User: The target is a thioredoxin family protein from the Patescibacteria group.

Target sequence: MNQPNEGIELLYTRDCQAWPEAYENLKTALQELGITDEPQLVVMDTMDQAEEYNFFASPSIHIDGVDIDPHARRTGKRGLGTGRPYFADGRALVAPAINMIKQALEELYLTPEKSN

Starting binder: SLSPEERLRMQLYNVGNLVLWIAKALGLSEEEAKRIRKELRPIAVKKFRAGVKALTVLLQFYYEIKRRVEARQ

Folding the sequences together gives this model.
């Protein structure tokens, strides 16, 4: 198994109905940014896993352990929630929009290549 | 395996954390968020015992909290 909190992780609970959509949106975001690295799919079954992966509710996408949604970075609590809202224009979505994922990838994953 | 009461306790713990998160994301203070969580907990108990799925409860609570925040304006 890969180390927790490294790379691009899709974290989900077995009862979550929204994680397949989150995965499709993540794949689309990666493709649109030209990222060929594969995300890791991590199922959350126990509170020990939730603590280890900094997980609070399904579905989550972490980049080097950091949640893509800035609103989620302030909670601090861990859990095994089987759903979470993603806010878009005054509405709650059940999976993160492609643009949210792309912005997080640009901020947290893509580092400008330094010229030599 | 979890007993029905253990499962309910876990569901209430998870939805309670999400209510705090939702309320703070919508601009409420920590104290206001805790008050709303306390008020919504008996409603969550009733819904979970009736078999309502966690995502449904979460979305209902999101729109209820949003309505309360908007009514303050």
């Amino acid at each position: 198994m890969n180390q927790p909190n490294e790379g691009i992780e899709l974290l989900y609970t077995r009862d979550c109905q929204a994680w397949p959509e989150a995965y499709e949106n993540l794949k689309t975001a990666l493709q649109e940014l030209g990222i060929t690295d594969e995300p890791q799919l991590v199922v959350m079954d126990t509170m020990d896993q939730a603590e280890e992966y900094n997980f609070f509710a399904s579905p989550s996408i972490h980049i080097d352990g950091v949640d893509i949604d800035p609103h989620a970075r302030r909670t601090g609590k861990r859990g095994l929630g089987t759903g979470r809202p993603y806010f878009a224009d005054g509405r709650a979505l059940v999976a993160p929009a492609i643009n949210m994922i792309k912005q997080a990838l640009e901020e947290l994953y893509l580092t400008p290549e330094k010229s030599n | 395996s979890l007993s029905p009461e253990e499962r309910l306790r876990m569901q209430l713990y998870n939805v309670g954390n999400l209510v705090l998160w939702i309320a703070k994301a919508l601009g409420l203070s920590e104290e206001e968020a805790k008050r709303i969580r306390k008020e919504l907990r008996p409603i969550a108990v009733k819904k979970f015992r009736a078999g309502v799925k966690a995502l449904t409860v979460l979305l209902q609570f999101y729109y209820e909290i949003k309505r309360r925040v908007e009514a303050r304006q």

Model: Every structure and binding effect here is a computed prediction, not a measurement.

User: Binder residues Pro42 and Val45, in helix 2, make no lasting target contact. With p.Pro42Glu and p.Val45Lys, would binding get stronger?

Model: No, it is predicted to weaken, so the starting binder remains the incumbent, the best design so far. The candidate has no reliable bound pose, and contacts do not explain the loss.

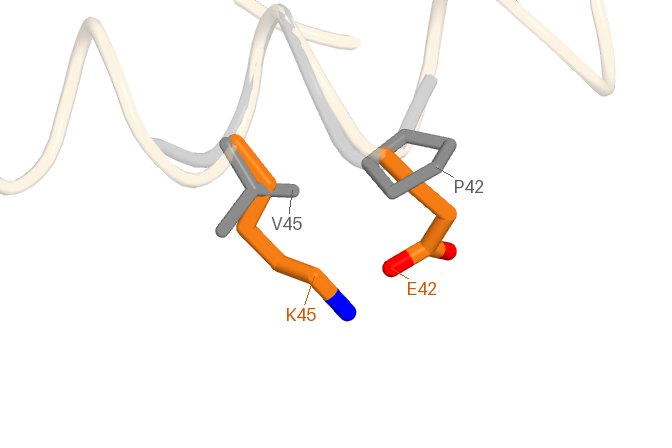
Replacements p.Pro42Glu and p.Val45Lys on the incumbent's pose, with old side chains gray and new ones orange; target residues, blue elsewhere, are too distant to appear. These views use one predicted model apiece and draw its polar contacts as dashes; only those that persist from model to model count as bonds in the text.

User: Binder Trp21, in helix 1, lies against target Phe56, His71, Ala72, Thr75, Pro85 and Phe87 and hydrogen-bonds to His71's backbone. Binder Leu59, in helix 3, touches target Val94. How does p.Trp21Tyr with p.Leu59Trp compare?

Model: It probably outperforms the incumbent by far, and both replacements carry forward. Tyr21 occupies much the same pocket, now hydrogen-bonding to target Asp69 and the Pro85 backbone, while Trp59 rests on target Ala92. Binder Leu18 and Ile22 gain contacts as Leu55 and Leu58 lose some. The hydroxyl plausibly satisfies the pocket's polar groups, but neither replacement can take sole credit.

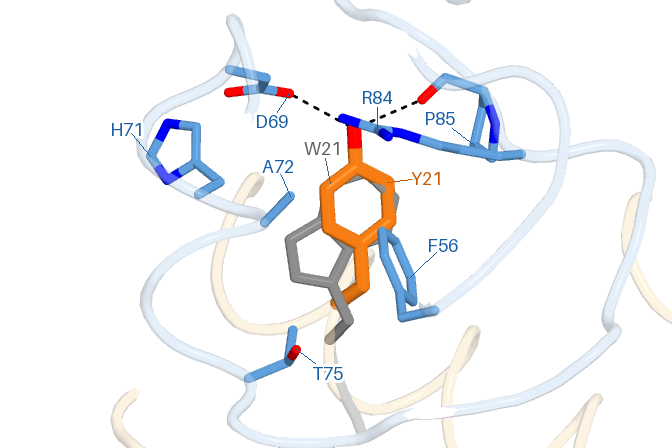
Replacement p.Trp21Tyr among target Phe56, Asp69, His71 and Pro85.

User: Binder Leu18, in helix 1, touches target Ala57, Gly81 and Arg84, and Tyr21 fills its pocket. Do p.Leu18Arg and p.Tyr21Glu reduce binding?

Model: Yes, predicted binding falls sharply. No dependable pose emerges, perhaps because both charges land where burial is costly.

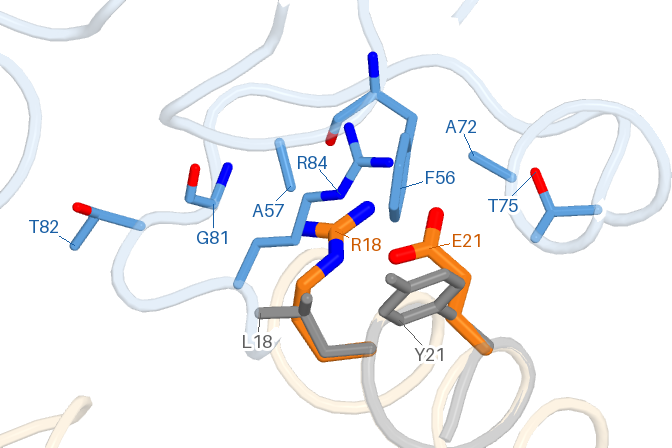
Replacements p.Leu18Arg and p.Tyr21Glu on the incumbent's pose, near target Phe56, Ala57 and Arg84.

User: In binder helix 1, Tyr13 touches target Arg78 and hydrogen-bonds to its backbone, while Ile22 meets target Pro85 and Phe87. Does binding improve with p.Tyr13Gln and p.Ile22Lys?

Model: No, modelled binding declines steeply, and the binder's placement is uncertain. Lysine may suit that nonpolar patch poorly, though losing the tyrosine could also matter.

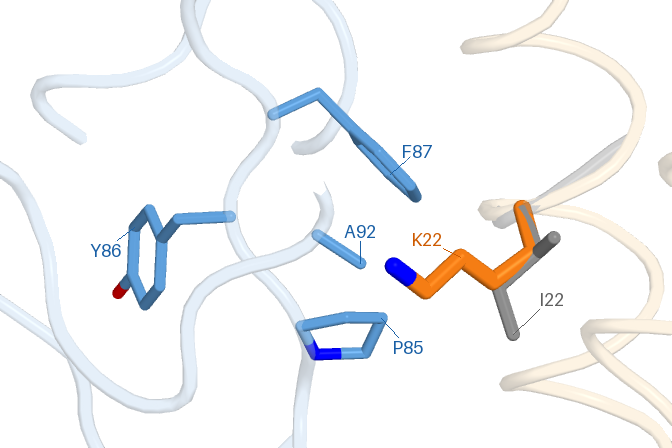
Replacement p.Ile22Lys on the incumbent's pose, beside target Pro85 and Phe87.

User: Binder Asn14, in helix 1, sits against target Leu80 and Gly81 and hydrogen-bonds to Leu80's and Gly81's backbones. Binder Tyr21 bonds to target Asp69 and Pro85. Predict the consequence of p.Asn14Ser with p.Tyr21Ile.

Model: Probably much weaker engagement, with no trustworthy pose. Serine may be too short to reach the loop, and isoleucine has neither ring nor hydroxyl.

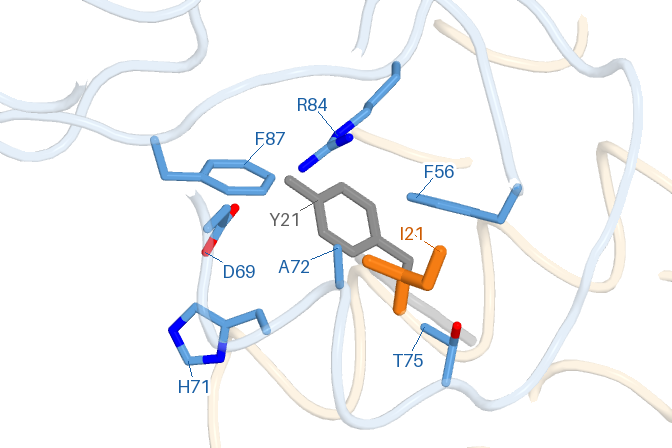
Replacement p.Tyr21Ile on the incumbent's pose, among target Phe56, Asp69 and His71.

User: Binder Leu20, in helix 1, only grazes target Lys77. Is the p.Leu20Glu candidate a stronger or weaker binder than the incumbent?

Model: A stronger one, by prediction, and it becomes the incumbent. Glu20 also just brushes that lysine, so direct contacts do not explain the gain. Longer-range attraction between opposite charges may contribute.

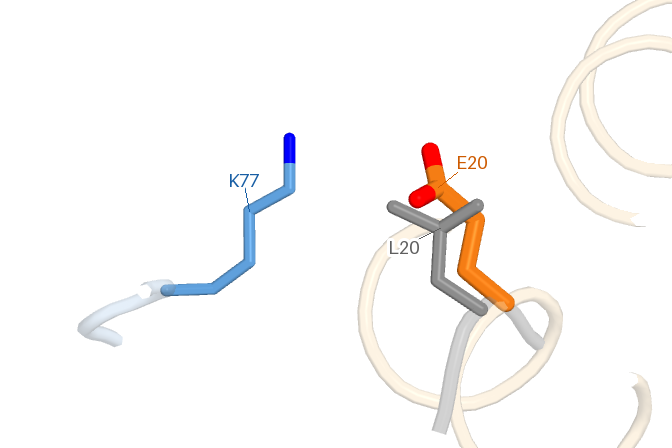
Replacement p.Leu20Glu beside target Lys77.

User: Binder Leu18 now nestles against target Phe56, Ala57, Gly81 and Arg84. Would p.Leu18Trp strengthen binding?

Model: No, it is expected to weaken greatly. The candidate finds no convincing pose, suggesting that tryptophan is too bulky for the space leucine fills.

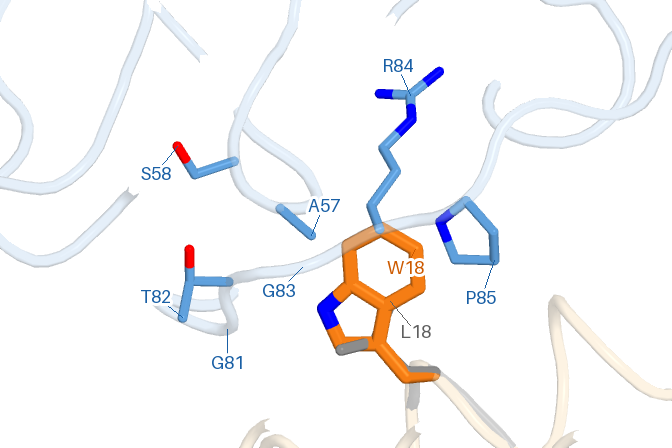
Replacement p.Leu18Trp on the incumbent's pose, near target Ala57, Gly81 and Arg84.

User: Binder Asn14 bonds to the target's Leu80 backbone, and binder Tyr21 to target Asp69 and Pro85. Evaluate p.Asn14Phe with p.Tyr21Glu.

Model: This candidate probably underperforms the incumbent badly, and its contacts are unresolved. Phenylalanine's side chain cannot keep the hydrogen bond, and glutamate may repel target Asp69; either could be responsible.

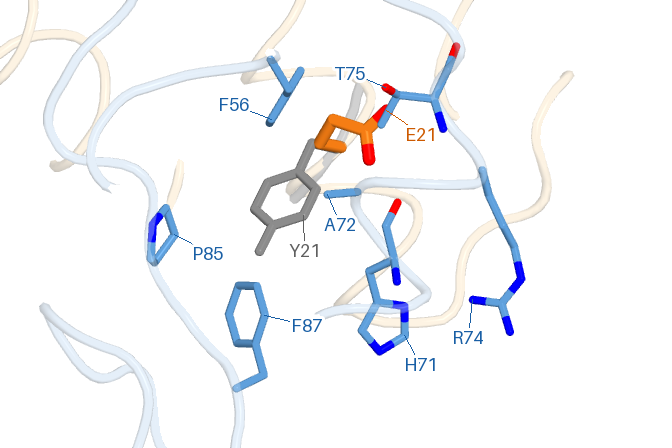
Replacement p.Tyr21Glu on the incumbent's pose, among target Phe56, His71 and Pro85.

User: Binder Tyr62, in helix 3, leans on target Phe87 and Ala92, while binder Asn14 holds target Leu80 and Gly81. Do p.Asn14Ser and p.Tyr62Gln reduce binding?

Model: Yes, the computed loss is large. Ser14 skims the loop without the hydrogen bond, and Gln62 shifts to target Pro85. Binder Leu18 and Tyr21 lose some packing, although binder Lys66 gains a bond to the target's Gly90 backbone. Both smaller side chains may loosen the fit.

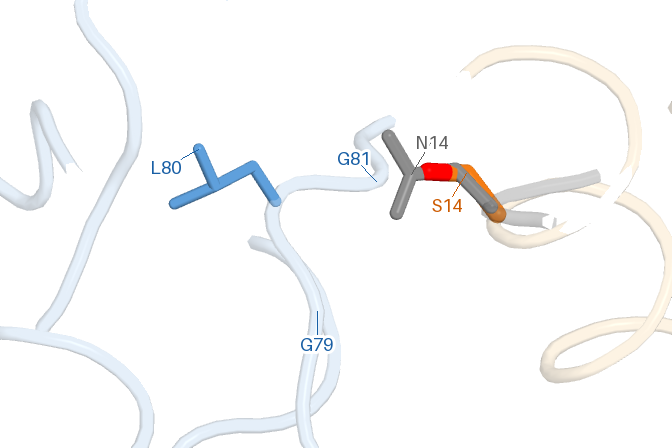
Replacement p.Asn14Ser beside target Gly79, Leu80 and Gly81.

User: Does p.Asn14Tyr alone, replacing that same partner of target Leu80 and Gly81, improve binding?

Model: No, predicted binding drops heavily, with no clear pose. This isolates position 14, where a compact amide seems to fit the target backbone much better than a ring.

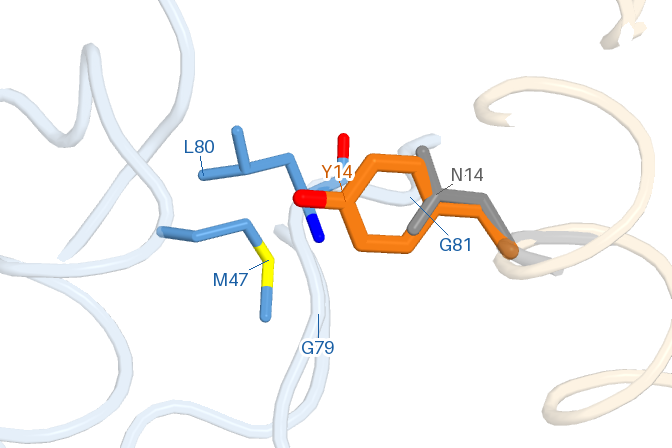
Replacement p.Asn14Tyr on the incumbent's pose, near target Met47, Leu80 and Gly81.

User: Binder Leu55, in helix 3, scarcely reaches target Thr82 and Gly83. What does p.Leu55Ile do to engagement?

Model: Probably little or nothing, so the incumbent keeps leucine. Ile55 settles against target Gly83, and binder Trp59 gains a hydrogen bond to that glycine's backbone. This peripheral position apparently accepts either side chain.

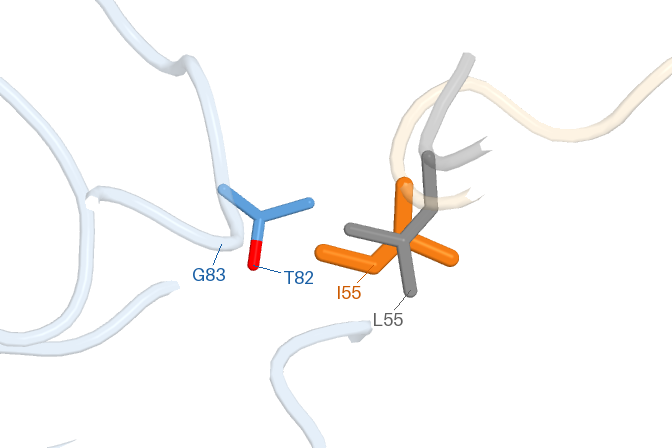
Replacement p.Leu55Ile beside target Thr82 and Gly83.

User: Binder Tyr21 sets its ring among target Phe56, His71 and Phe87 and bonds to target Asp69 and Pro85. Does p.Tyr21Leu make a stronger or weaker binder?

Model: A far weaker one in the predictions, without a settled pose. Hydrophobicity alone seems insufficient, since leucine gives up both the flat ring and the hydroxyl.

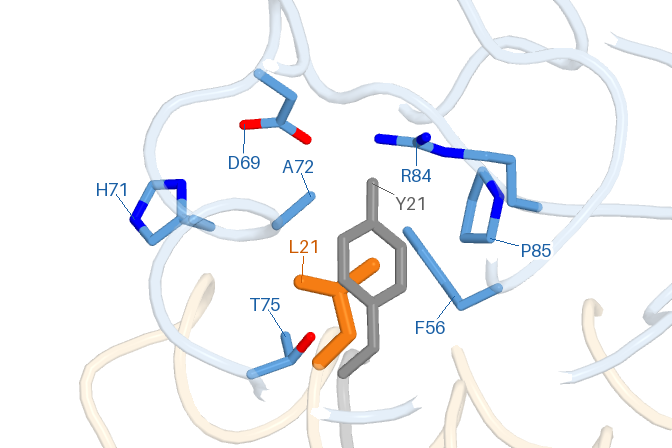
Replacement p.Tyr21Leu among target Phe56, Asp69, His71 and Pro85.

User: Binder Leu18 still contacts target Phe56, Ala57, Gly81 and Arg84. Would p.Leu18Arg by itself strengthen binding?

Model: No, modelled binding weakens severely. Arg18 keeps target Ala57 and Gly81 and bonds to the Thr82 backbone, but loses Phe56 and Arg84. Binder Tyr21 also loses target Thr75. The new bond probably cannot repay the lost packing and a positive charge near target Arg84.

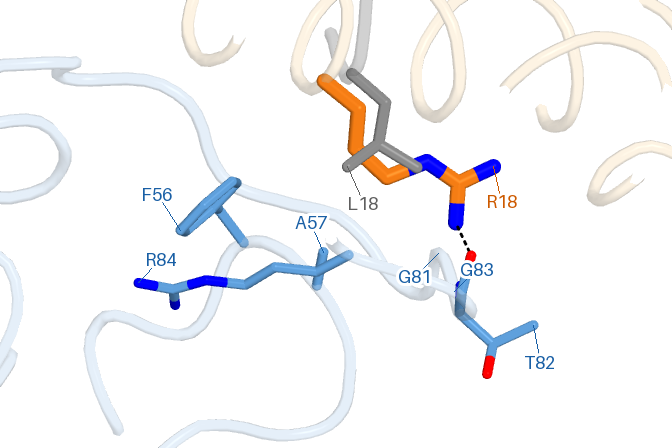
Replacement p.Leu18Arg among target Phe56, Thr82 and Arg84.

User: Binder Leu58, in helix 3, rests on target Gly83. How does p.Leu58Val compare with the incumbent?

Model: It probably outperforms the incumbent, and takes its place. Val58 makes only glancing contact with target Thr82, Gly83 and Pro85. However, binder Trp59 now bonds to the target's Gly83 backbone and touches its Leu93, and binder Glu20 forms a salt bridge with target Lys77. The shorter side chain may let the surfaces seat better, though the same Trp59 bond brings no clear gain with p.Leu55Ile.

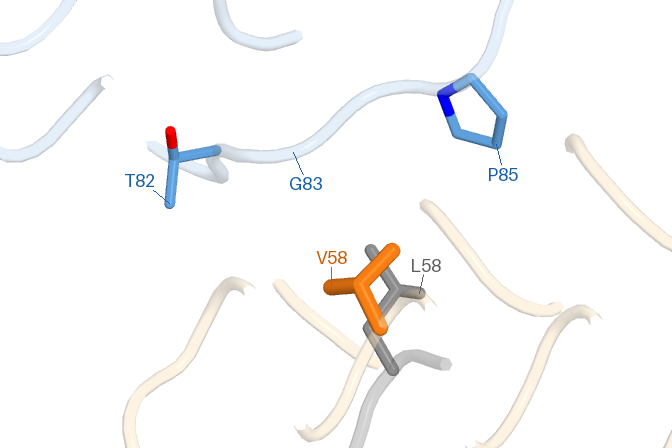
Replacement p.Leu58Val near target Thr82, Gly83 and Pro85.

User: Binder Asn14 retains its hold on target Leu80 and Gly81. Does p.Asn14Met reduce binding?

Model: Yes, a large reduction is predicted, with no credible pose. Methionine is flexible but lacks the amide, suggesting that hydrogen bonding matters here as well as size.

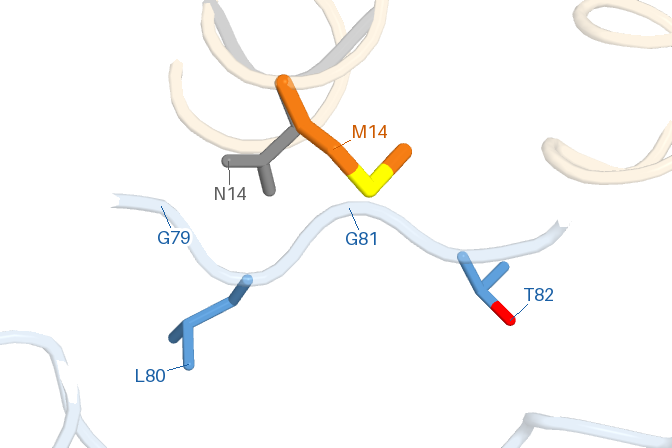
Replacement p.Asn14Met on the incumbent's pose, beside target Leu80 and Gly81.

User: Binder Tyr21 fills the pocket by target Asp69, and binder Ile22 covers target Pro85 and Phe87. Do p.Tyr21Ala and p.Ile22Arg improve binding?

Model: No, computed binding declines drastically, and the pose is undetermined. Alanine likely leaves the pocket empty while arginine puts charge on a nonpolar surface; their effects cannot be separated.

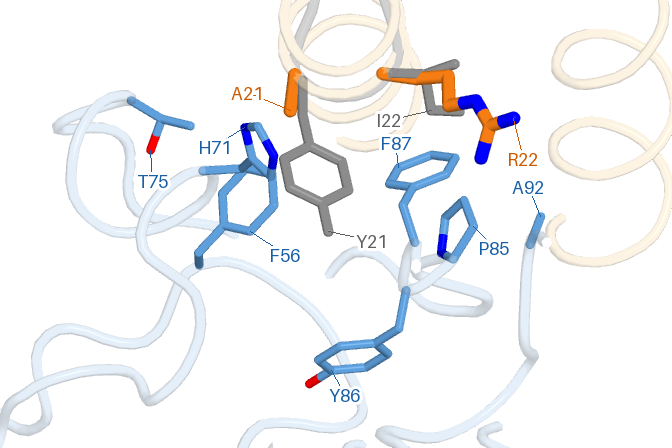
Replacements p.Tyr21Ala and p.Ile22Arg on the incumbent's pose, near target Phe56, Pro85 and Phe87.

User: Which design is best overall, and what does this target want?

Model: The incumbent carrying p.Leu20Glu, p.Trp21Tyr, p.Leu58Val and p.Leu59Trp is predicted to bind far better than the start, with a confidently modelled interface.

Its sequence: SLSPEERLRMQLYNVGNLVEYIAKALGLSEEEAKRIRKELRPIAVKKFRAGVKALTVVWQFYYEIKRRVEARQ

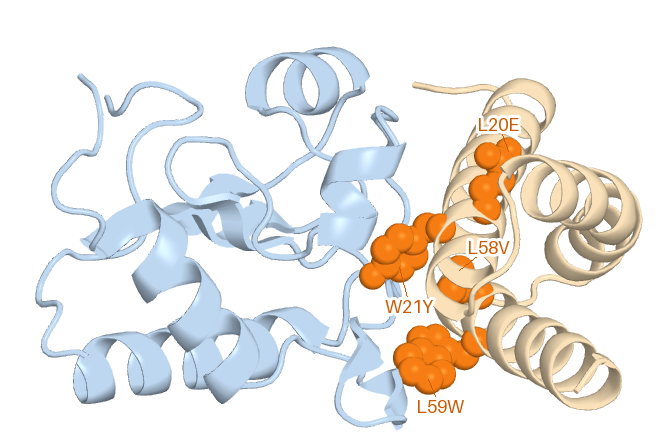
The final complex, with the target pale blue, the binder pale orange and side chains that differ from the start as orange spheres.

The predictions favor an interface anchored by binder helix 1. Position 14 prefers asparagine, whose small amide reaches the target's Leu80 backbone. Position 18 prefers a medium-sized nonpolar leucine against target Phe56 and Ala57. Position 21 prefers tyrosine, combining ring packing with hydrogen bonds to target Asp69 and the Pro85 backbone.

Around that core, they favor glutamate at binder position 20, near target Lys77, and the smaller valine at 58, while 55 accepts leucine or isoleucine. Binder Ile22, Trp59 and Tyr62 supply nonpolar and aromatic cover for the target surface around Pro85, Phe87 and Ala92, although none is varied alone.

They disfavor aromatic or long nonpolar side chains at binder position 14, bulk or positive charge at 18, and losing the ring at 21. Positive charge at 22, and charged replacements at 42 and 45, also look risky, on evidence from paired replacements only.